Student: The target is L-amino acid N-acyltransferase YncA from Actinomycetes: MLRPATAADAELLFSWANDPETRARSFSGTAITWSDHLQWFTALLADTERALWLLESDGRAVASIRFEPFGDRARVSVQVAPGERGQGHGRRVVAEASALYVSASGRGLLAEVKPDNAASIAVFEAAGFHRAADQVDGARRYVLEPVRSGGDGAD

The starting nanobody, numbered sequentially, is: QVQLVETGGGLVQAGGSLRLSCAASGSISSISNMGWFRQAPGKEREFVATIRLGSGTTYYADSVKGRFTISRDNGKNMVYLQMHSLKPEDTAIYYCAAAYDYDASSPSDFDYWGQGTQVTVSS

In silico complex, binder last:
């Protein structure tokens, strides 16, 4: 079940951000402070231009997805809960939430994925995203357009 | 929608100092990270410094540590880069950037960019 995040999710999402595997791949590698997390999360919840949704399975959150303004589109960011990886939750959350967001907002979506991240590429392609022109910095851009935007959304 | 405007660039001799300013306007309450990047002719845009707006925690590229200081005002609408001991290799266009994500570090992590300000360090 897909639901909006609420203030009650702050500690859960803080724990996901501080998961050791997540920290090992981050810029600093150091733990995230509660102050930074709470300011970010509080601002996100108050921002009518952004969305954070949680995918629940068996009464627990298994993935999150964010939509944040990026030009005329929204940028998509996905995280799978620590310990829930490899069970298709990323694929499911992208498919369900992208369809809902585009329908509700009328905005197209953008995901930026490194070329060597075959898992993420497969997830976005399966959700109907199509590769756009290459992005500066070596990341690939995948886009999903509203159904009404100039044909069938194939670019 | 966030707009960023850099000022303070110019010509300076090696060993000199400059202070760059970045004014943010628009929907700035949603920004959790701001920073500076630079691009020399023929090179890719590279990270210089960032500041997390919640904690004030700063990060620097190794090439500028000890010489550059990033700081911000209380309203989160101004970010500064104080540059000391400037070298010719610091010559570049300096860009202010802002991100929703407090853990942003590469150019693709930033959601908003200024137009840039030129810094030229002569020998």
């Amino acid at each position: 079940m897909l639901r909006p995040a609420t203030a009650a999710d702050a500690e859960l999402l803080f724990s996901w951000a501080n998961d050791p595997e997540t920290r090992a791949r981050s810029f600093s590698g150091t733990a995230i402070t509660w102050s930074d997390h709470l300011q970010w999360f509080t601002a996100l919840l108050a921002d009518t231009e952004r969305a954070l949704w949680l995918l629940e399975s068996d009464g627990r959150a298994v993935a999150s997805i964010r939509f944040e303004p990026f030009g005329d589109r929204a940028r998509v960011s996905v995280q799978v809960a620590p310990g829930e990886r490899g069970q298709g939750h990323g694929r499911r959350v992208v498919a369900e939430a992208s369809a809902l967001y585009v329908s509700a907002s009328g905005r197209g979506l953008l995901a930026e994925v490194k070329p060597d991240n075959a898992a993420s590429i497969a997830v976005f392609e399966a959700a109907g995203f199509h590769r756009a022109a290459d992005q500066v910095d070596g990341a690939r851009r995948y886009v999903l357009e509203p159904v009404r935007s100039g044909g069938d959304g194939a670019d | 929608q966030v707009q960023l405007v850099e000022t303070g660039g110019g010509l300076v001799q090696a060993g000199g100092s400059l202070r760059l300013s970045c004014a943010a306007s628009g929907s700035i309450s949603s920004i959790s990270n701001m920073g500076w990047f630079r691009q020399a002719p023929g090179k890719e845009r590279e990270f210089v410094a960032t500041i997390r707006l919640g904690s004030g925690t700063t990060y620097y590229a190794d090439s500028v540590k000890g010489r550059f200081t990033i700081s911000r005002d209380n309203g989160k609408n101004m970010v500064y880069l104080q540059m000391h001991s400037l070298k010719p290799e610091d010559t570049a266009i300096y860009y202010c950037a802002a991100a929703y994500d407090y853990d942003a570090s590469s150019p693709s992590d930033f959601d908003y960019w200024g137009q840039g300000t030129q810094v030229t360090v002569s020998s």

Tutor: All structures and binding effects discussed here are computed, not measured.

Student: What does arginine in place of the binder's Ser30, in CDR1, do?

Tutor: Predicted binding is stronger. Serine hydrogen-bonds to the target's Asp47, whereas the long, positive arginine forms salt bridges with Asp47 and Glu49 and lies against Arg50. The binder's Tyr100 also gains a hydrogen bond to the target's Pro69 backbone. This mutant becomes the reference.

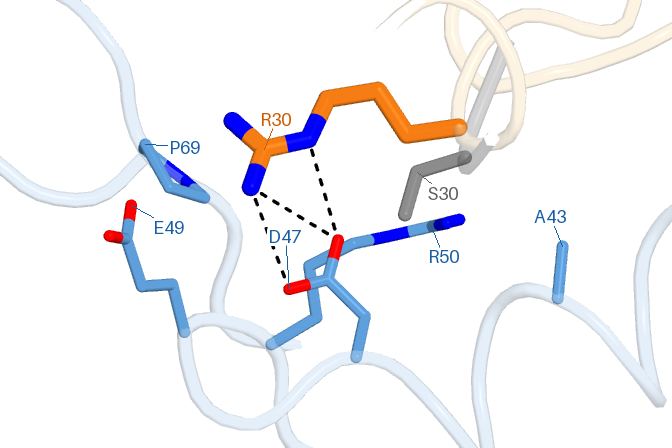
Arginine (orange) in place of Ser30 (gray), with target residues including Asp47 and Glu49 in blue. Here and below, any dashes link polar atoms that lie close in one sampled model; the discussion ignores those that don't recur across predictions.

Student: And histidine in place of Tyr100, in CDR3?

Tutor: It underperforms in silico. Tyrosine spans the target's Arg50, Glu68 and Pro69. The smaller ring hydrogen-bonds to Glu68 but gives up the other contacts, including the backbone bond.

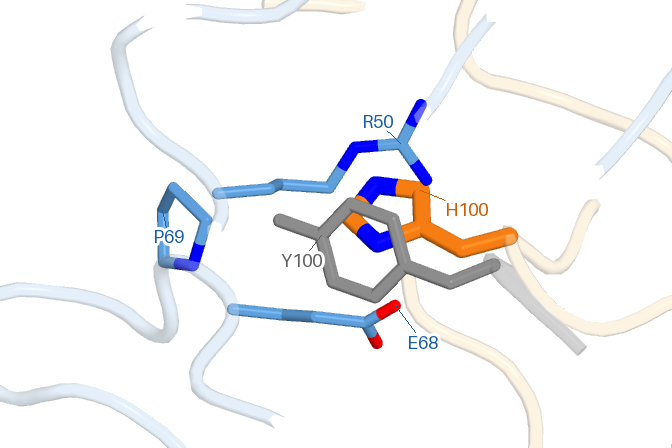
Histidine in place of Tyr100, with target Arg50, Glu68 and Pro69.

Student: What about asparagine in place of Tyr100?

Tutor: The predicted effect is negative. Asparagine likewise engages only the target's Glu68, suggesting that a hydrogen bond there cannot replace tyrosine's reach.

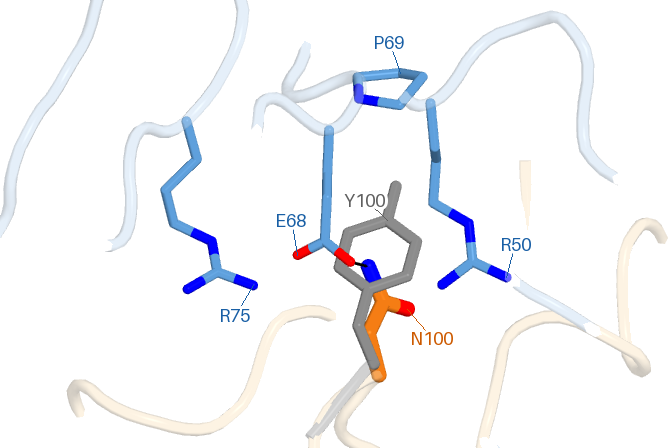
Asparagine in place of Tyr100, with target Arg50, Glu68 and Pro69.

Student: How does tryptophan in place of Asp103, in CDR3, fare?

Tutor: The calculation disfavors it. Tryptophan rests against the target's Trp40 and Arg66, but aspartate's salt bridge to Arg23 disappears, and the binder's Ser32 loses contact with Trp40. The added bulk apparently fails to compensate.

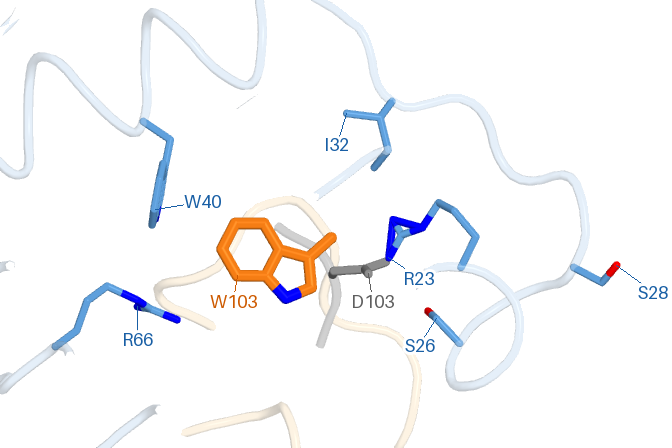
Tryptophan in place of Asp103, with target Arg23, Trp40 and Arg66.

Student: And proline in place of Ser105, in the same loop?

Tutor: It is predicted to diminish binding. Both residues touch the target's Phe27, so the contacts don't explain why. Proline may constrain the loop unfavorably.

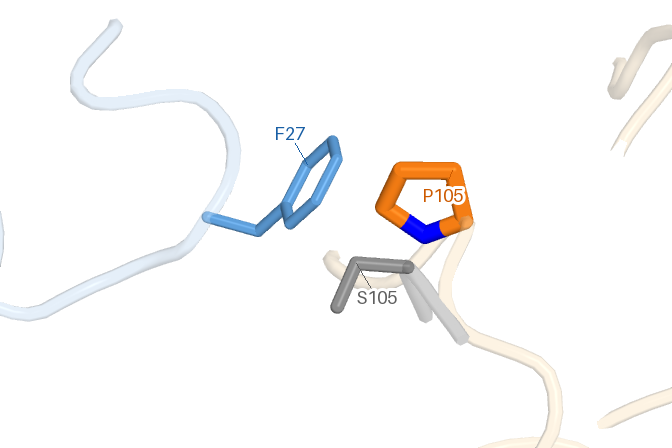
Proline in place of Ser105 beside target Phe27, with the old binder overlaid on the new pose.

Student: What happens with tyrosine in place of Arg30?

Tutor: Predicted binding is much weaker. The neutral ring sits against the target's Ala43 and Asp47 but cannot form arginine's salt bridges. The binder's Tyr100 also loses its bond to Pro69.

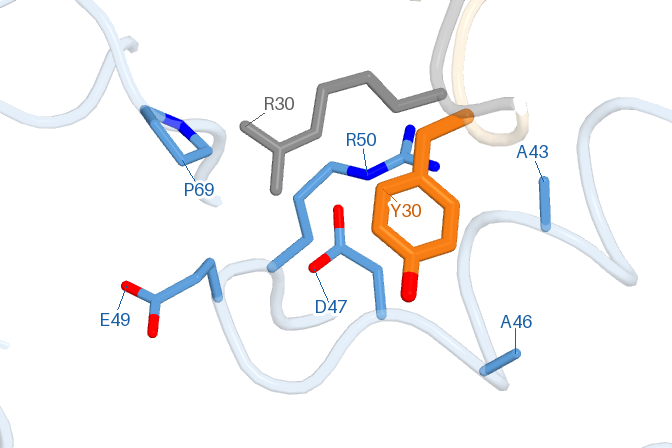
Tyrosine in place of Arg30, with target Ala43, Asp47 and Glu49.

Student: And histidine in place of Arg30?

Tutor: It underperforms badly in silico. Shorter and mostly uncharged, histidine offers the target's Asp47 a hydrogen bond instead of a salt bridge and misses Glu49. Tyr100's backbone contact again goes.

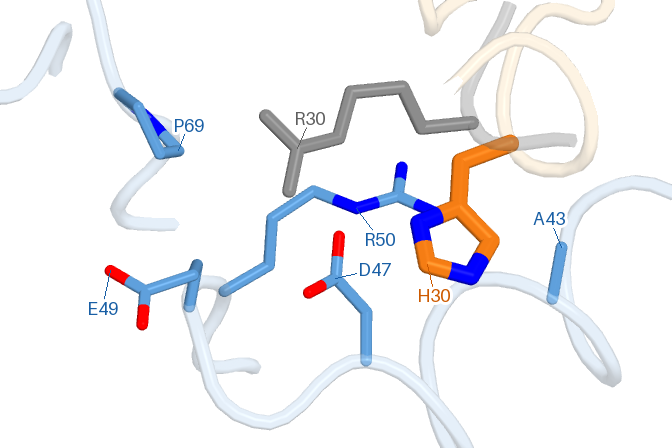
Histidine in place of Arg30, with target Asp47 and Glu49.

Student: What about aspartate in place of Ser105?

Tutor: Predicted binding is essentially unchanged. Aspartate keeps serine's contact with the target's Phe27 and adds a hydrogen bond to its backbone, perhaps offset by the cost of taking a charge out of water. Ser105 stays.

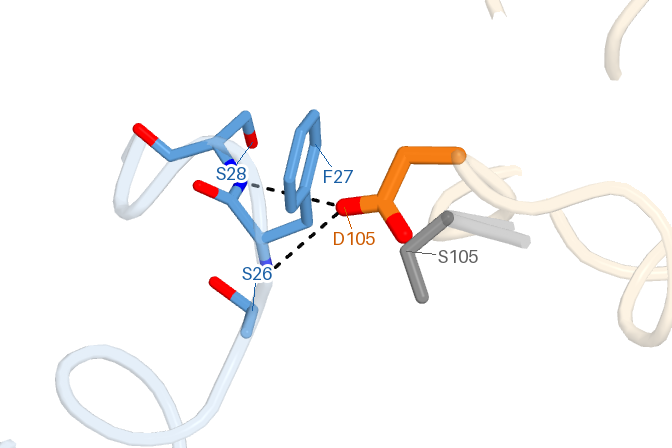
Aspartate in place of Ser105, with target Ser26, Phe27 and Ser28.

Student: How does valine in place of Gly54, in CDR2, fare?

Tutor: The calculation favors it. Glycine only grazes the target's helical Ser35, Asp36 and Gln39, while valine nestles against them. Filling that space seems to outweigh losing the salt bridge from the binder's Arg52 to Asp36 and Ser32's contact with Trp40. The reference now carries Arg30 and Val54.

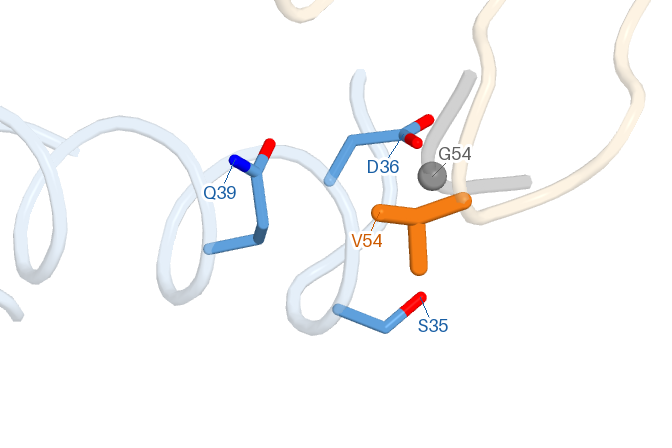
Valine in place of Gly54, with target Ser35, Asp36 and Gln39.

Student: And aspartate in place of Ser105 on this reference?

Tutor: The predicted effect is again neutral. Aspartate hydrogen-bonds to the backbone of both the target's Phe27 and Ser28, but extra bonds need not bring a net gain. Serine remains.

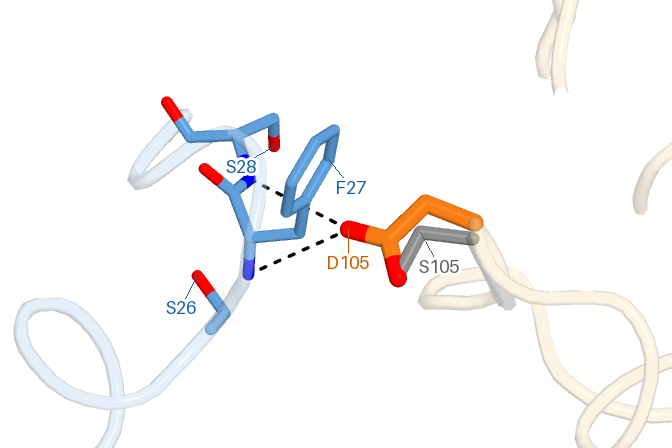
Aspartate in place of Ser105, with target Phe27 and Ser28.

Student: What does tyrosine in place of Val54 do?

Tutor: Predicted binding is weaker, although the binder's Arg52 regains its salt bridge. Of valine's partners on the target, tyrosine keeps only Gln39. A compact side chain probably fits this helix surface better than a large ring.

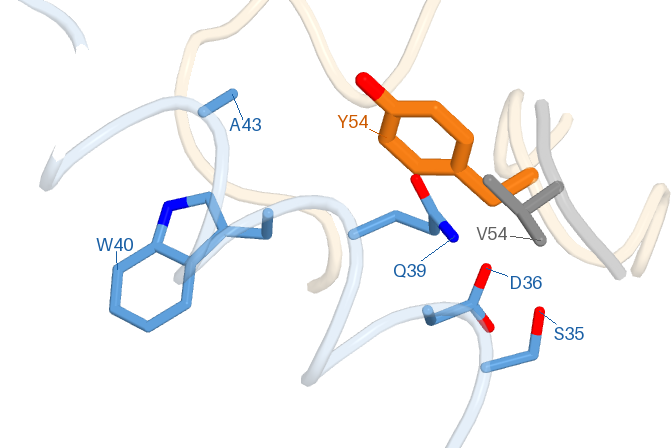
Tyrosine in place of Val54, with target Ser35, Asp36 and Gln39.

Student: And asparagine in place of Arg30?

Tutor: It is disfavored by the calculation. A hydrogen bond to the target's Asp47 replaces the salt bridges, and the binder's Tyr100 loses its bond to Pro69. Polarity alone seems insufficient at this acidic patch.

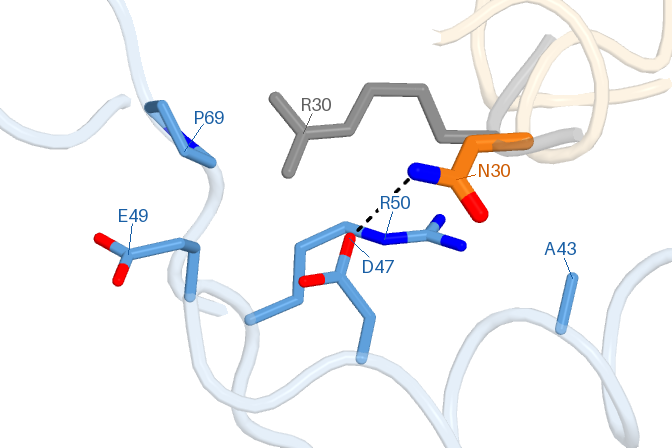
Asparagine in place of Arg30, with target Asp47 and Glu49.

Student: What about glycine in place of Ser32, in CDR1?

Tutor: The predicted effect is strongly negative. In the reference, serine hydrogen-bonds to the target's Gln39, which glycine scarcely reaches. The binder's Arg30 also ends up near the target's similarly charged Arg50. Added loop flexibility may contribute to so large a loss.

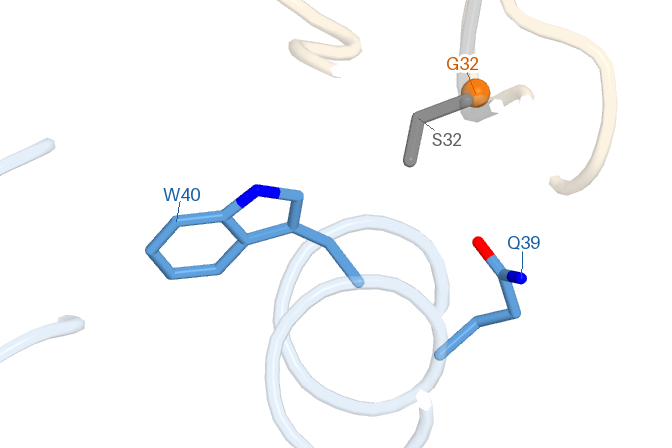
Glycine in place of Ser32, with target Gln39 and Trp40.

Student: How does asparagine in place of Asp103 fare?

Tutor: It underperforms in silico. The salt bridge to the target's Arg23 becomes a hydrogen bond, and contact with Ile32 goes. Since the two side chains have similar shapes, the negative charge probably matters.

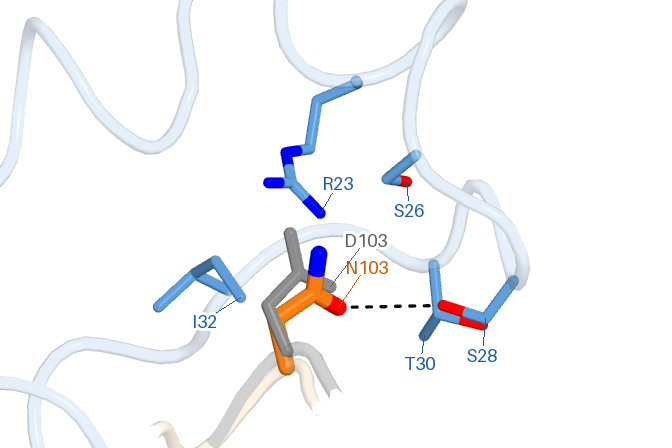
Asparagine in place of Asp103, with target Arg23 and Ile32.

Student: And proline in place of Tyr100?

Tutor: This edit is predicted to diminish binding. Proline merely brushes the target's Trp40, Glu68 and Arg75, giving up tyrosine's broad contact. The binder's Ser108 and Phe110 lose their backbone hydrogen bonds to Arg75, suggesting that CDR3 shifts despite some new contacts elsewhere.

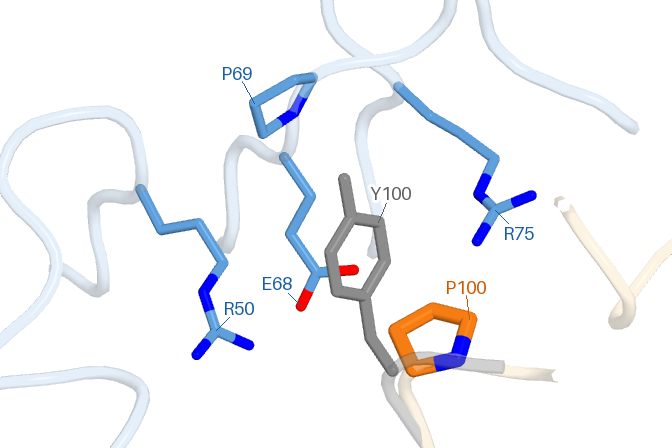
Proline in place of Tyr100, with target Glu68, Pro69 and Arg75.

Student: What happens with glutamate in place of Arg30?

Tutor: The calculation strongly disfavors it. Glutamate finds a salt bridge with the target's Arg50, but it loses those to Asp47 and Glu49 and sets a negative charge beside Asp47. The binder's Tyr100 also loses contact with Glu68 and Pro69.

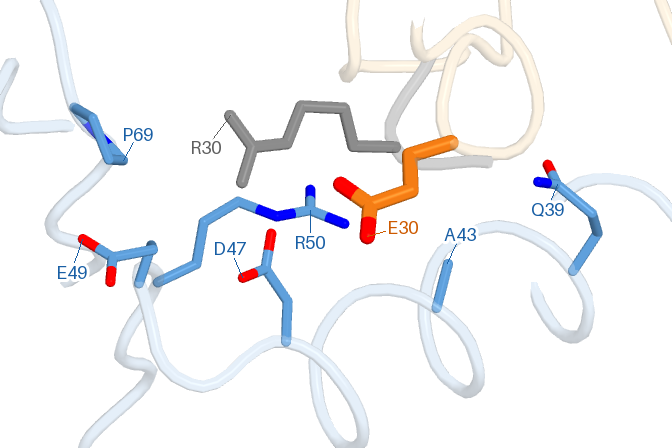
Glutamate in place of Arg30, with target Asp47, Glu49 and Arg50.

Student: And tyrosine in place of Asp101, in CDR3?

Tutor: It is predicted to boost binding. Aspartate's salt bridge to the target's Arg66 gives way to a ring lying against Trp40 and Arg66, plausibly a good trade because aromatic rings suit both indole and guanidinium groups. CDR2 gains contacts too: Val54's backbone bonds to the target's Asp36, Ser55 meets Thr33, and Thr57 meets Thr30. This mutant becomes the reference.

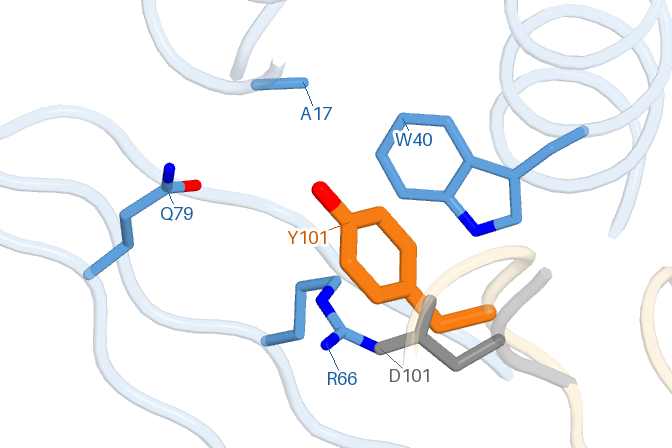
Tyrosine in place of Asp101, with target Trp40 and Arg66.

Student: Which design is best overall?

Tutor: The one combining Arg30, Val54 and Tyr101, which far outperforms the start in silico and has a confidently predicted interface: QVQLVETGGGLVQAGGSLRLSCAASGSISRISNMGWFRQAPGKEREFVATIRLVSGTTYYADSVKGRFTISRDNGKNMVYLQMHSLKPEDTAIYYCAAAYYYDASSPSDFDYWGQGTQVTVSS

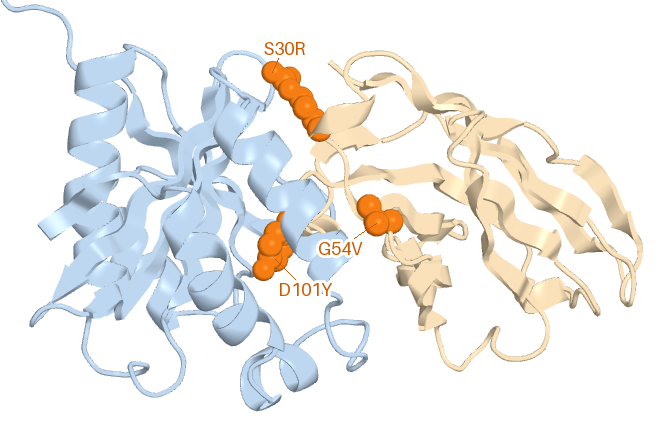
The final complex, with the target pale blue, the binder pale orange and the changed side chains as orange spheres.

Student: So what does this target want from a binder?

Tutor: In CDR1, the predictions favor a long, positive side chain at position 30 for the target's Asp47 and Glu49, and serine at 32 for its Gln39. In CDR2, they favor compact valine at 54 against the helix bearing Asp36. In CDR3, they favor tyrosine at 100 across the target's Arg50, Glu68 and Pro69, tyrosine at 101 against Trp40 and Arg66, and aspartate at 103 facing Arg23. The binder's Tyr59, Tyr102 and Asp111 also support the modelled interface, at the target's Phe27, Trp40 and Arg75 respectively, though no edit tests them.

The predictions argue against neutral or acidic residues at binder position 30, glycine at 32, a large ring at 54, smaller residues at 100 and losing the charge at 103. Position 105 tolerates serine or aspartate, but proline is disfavored.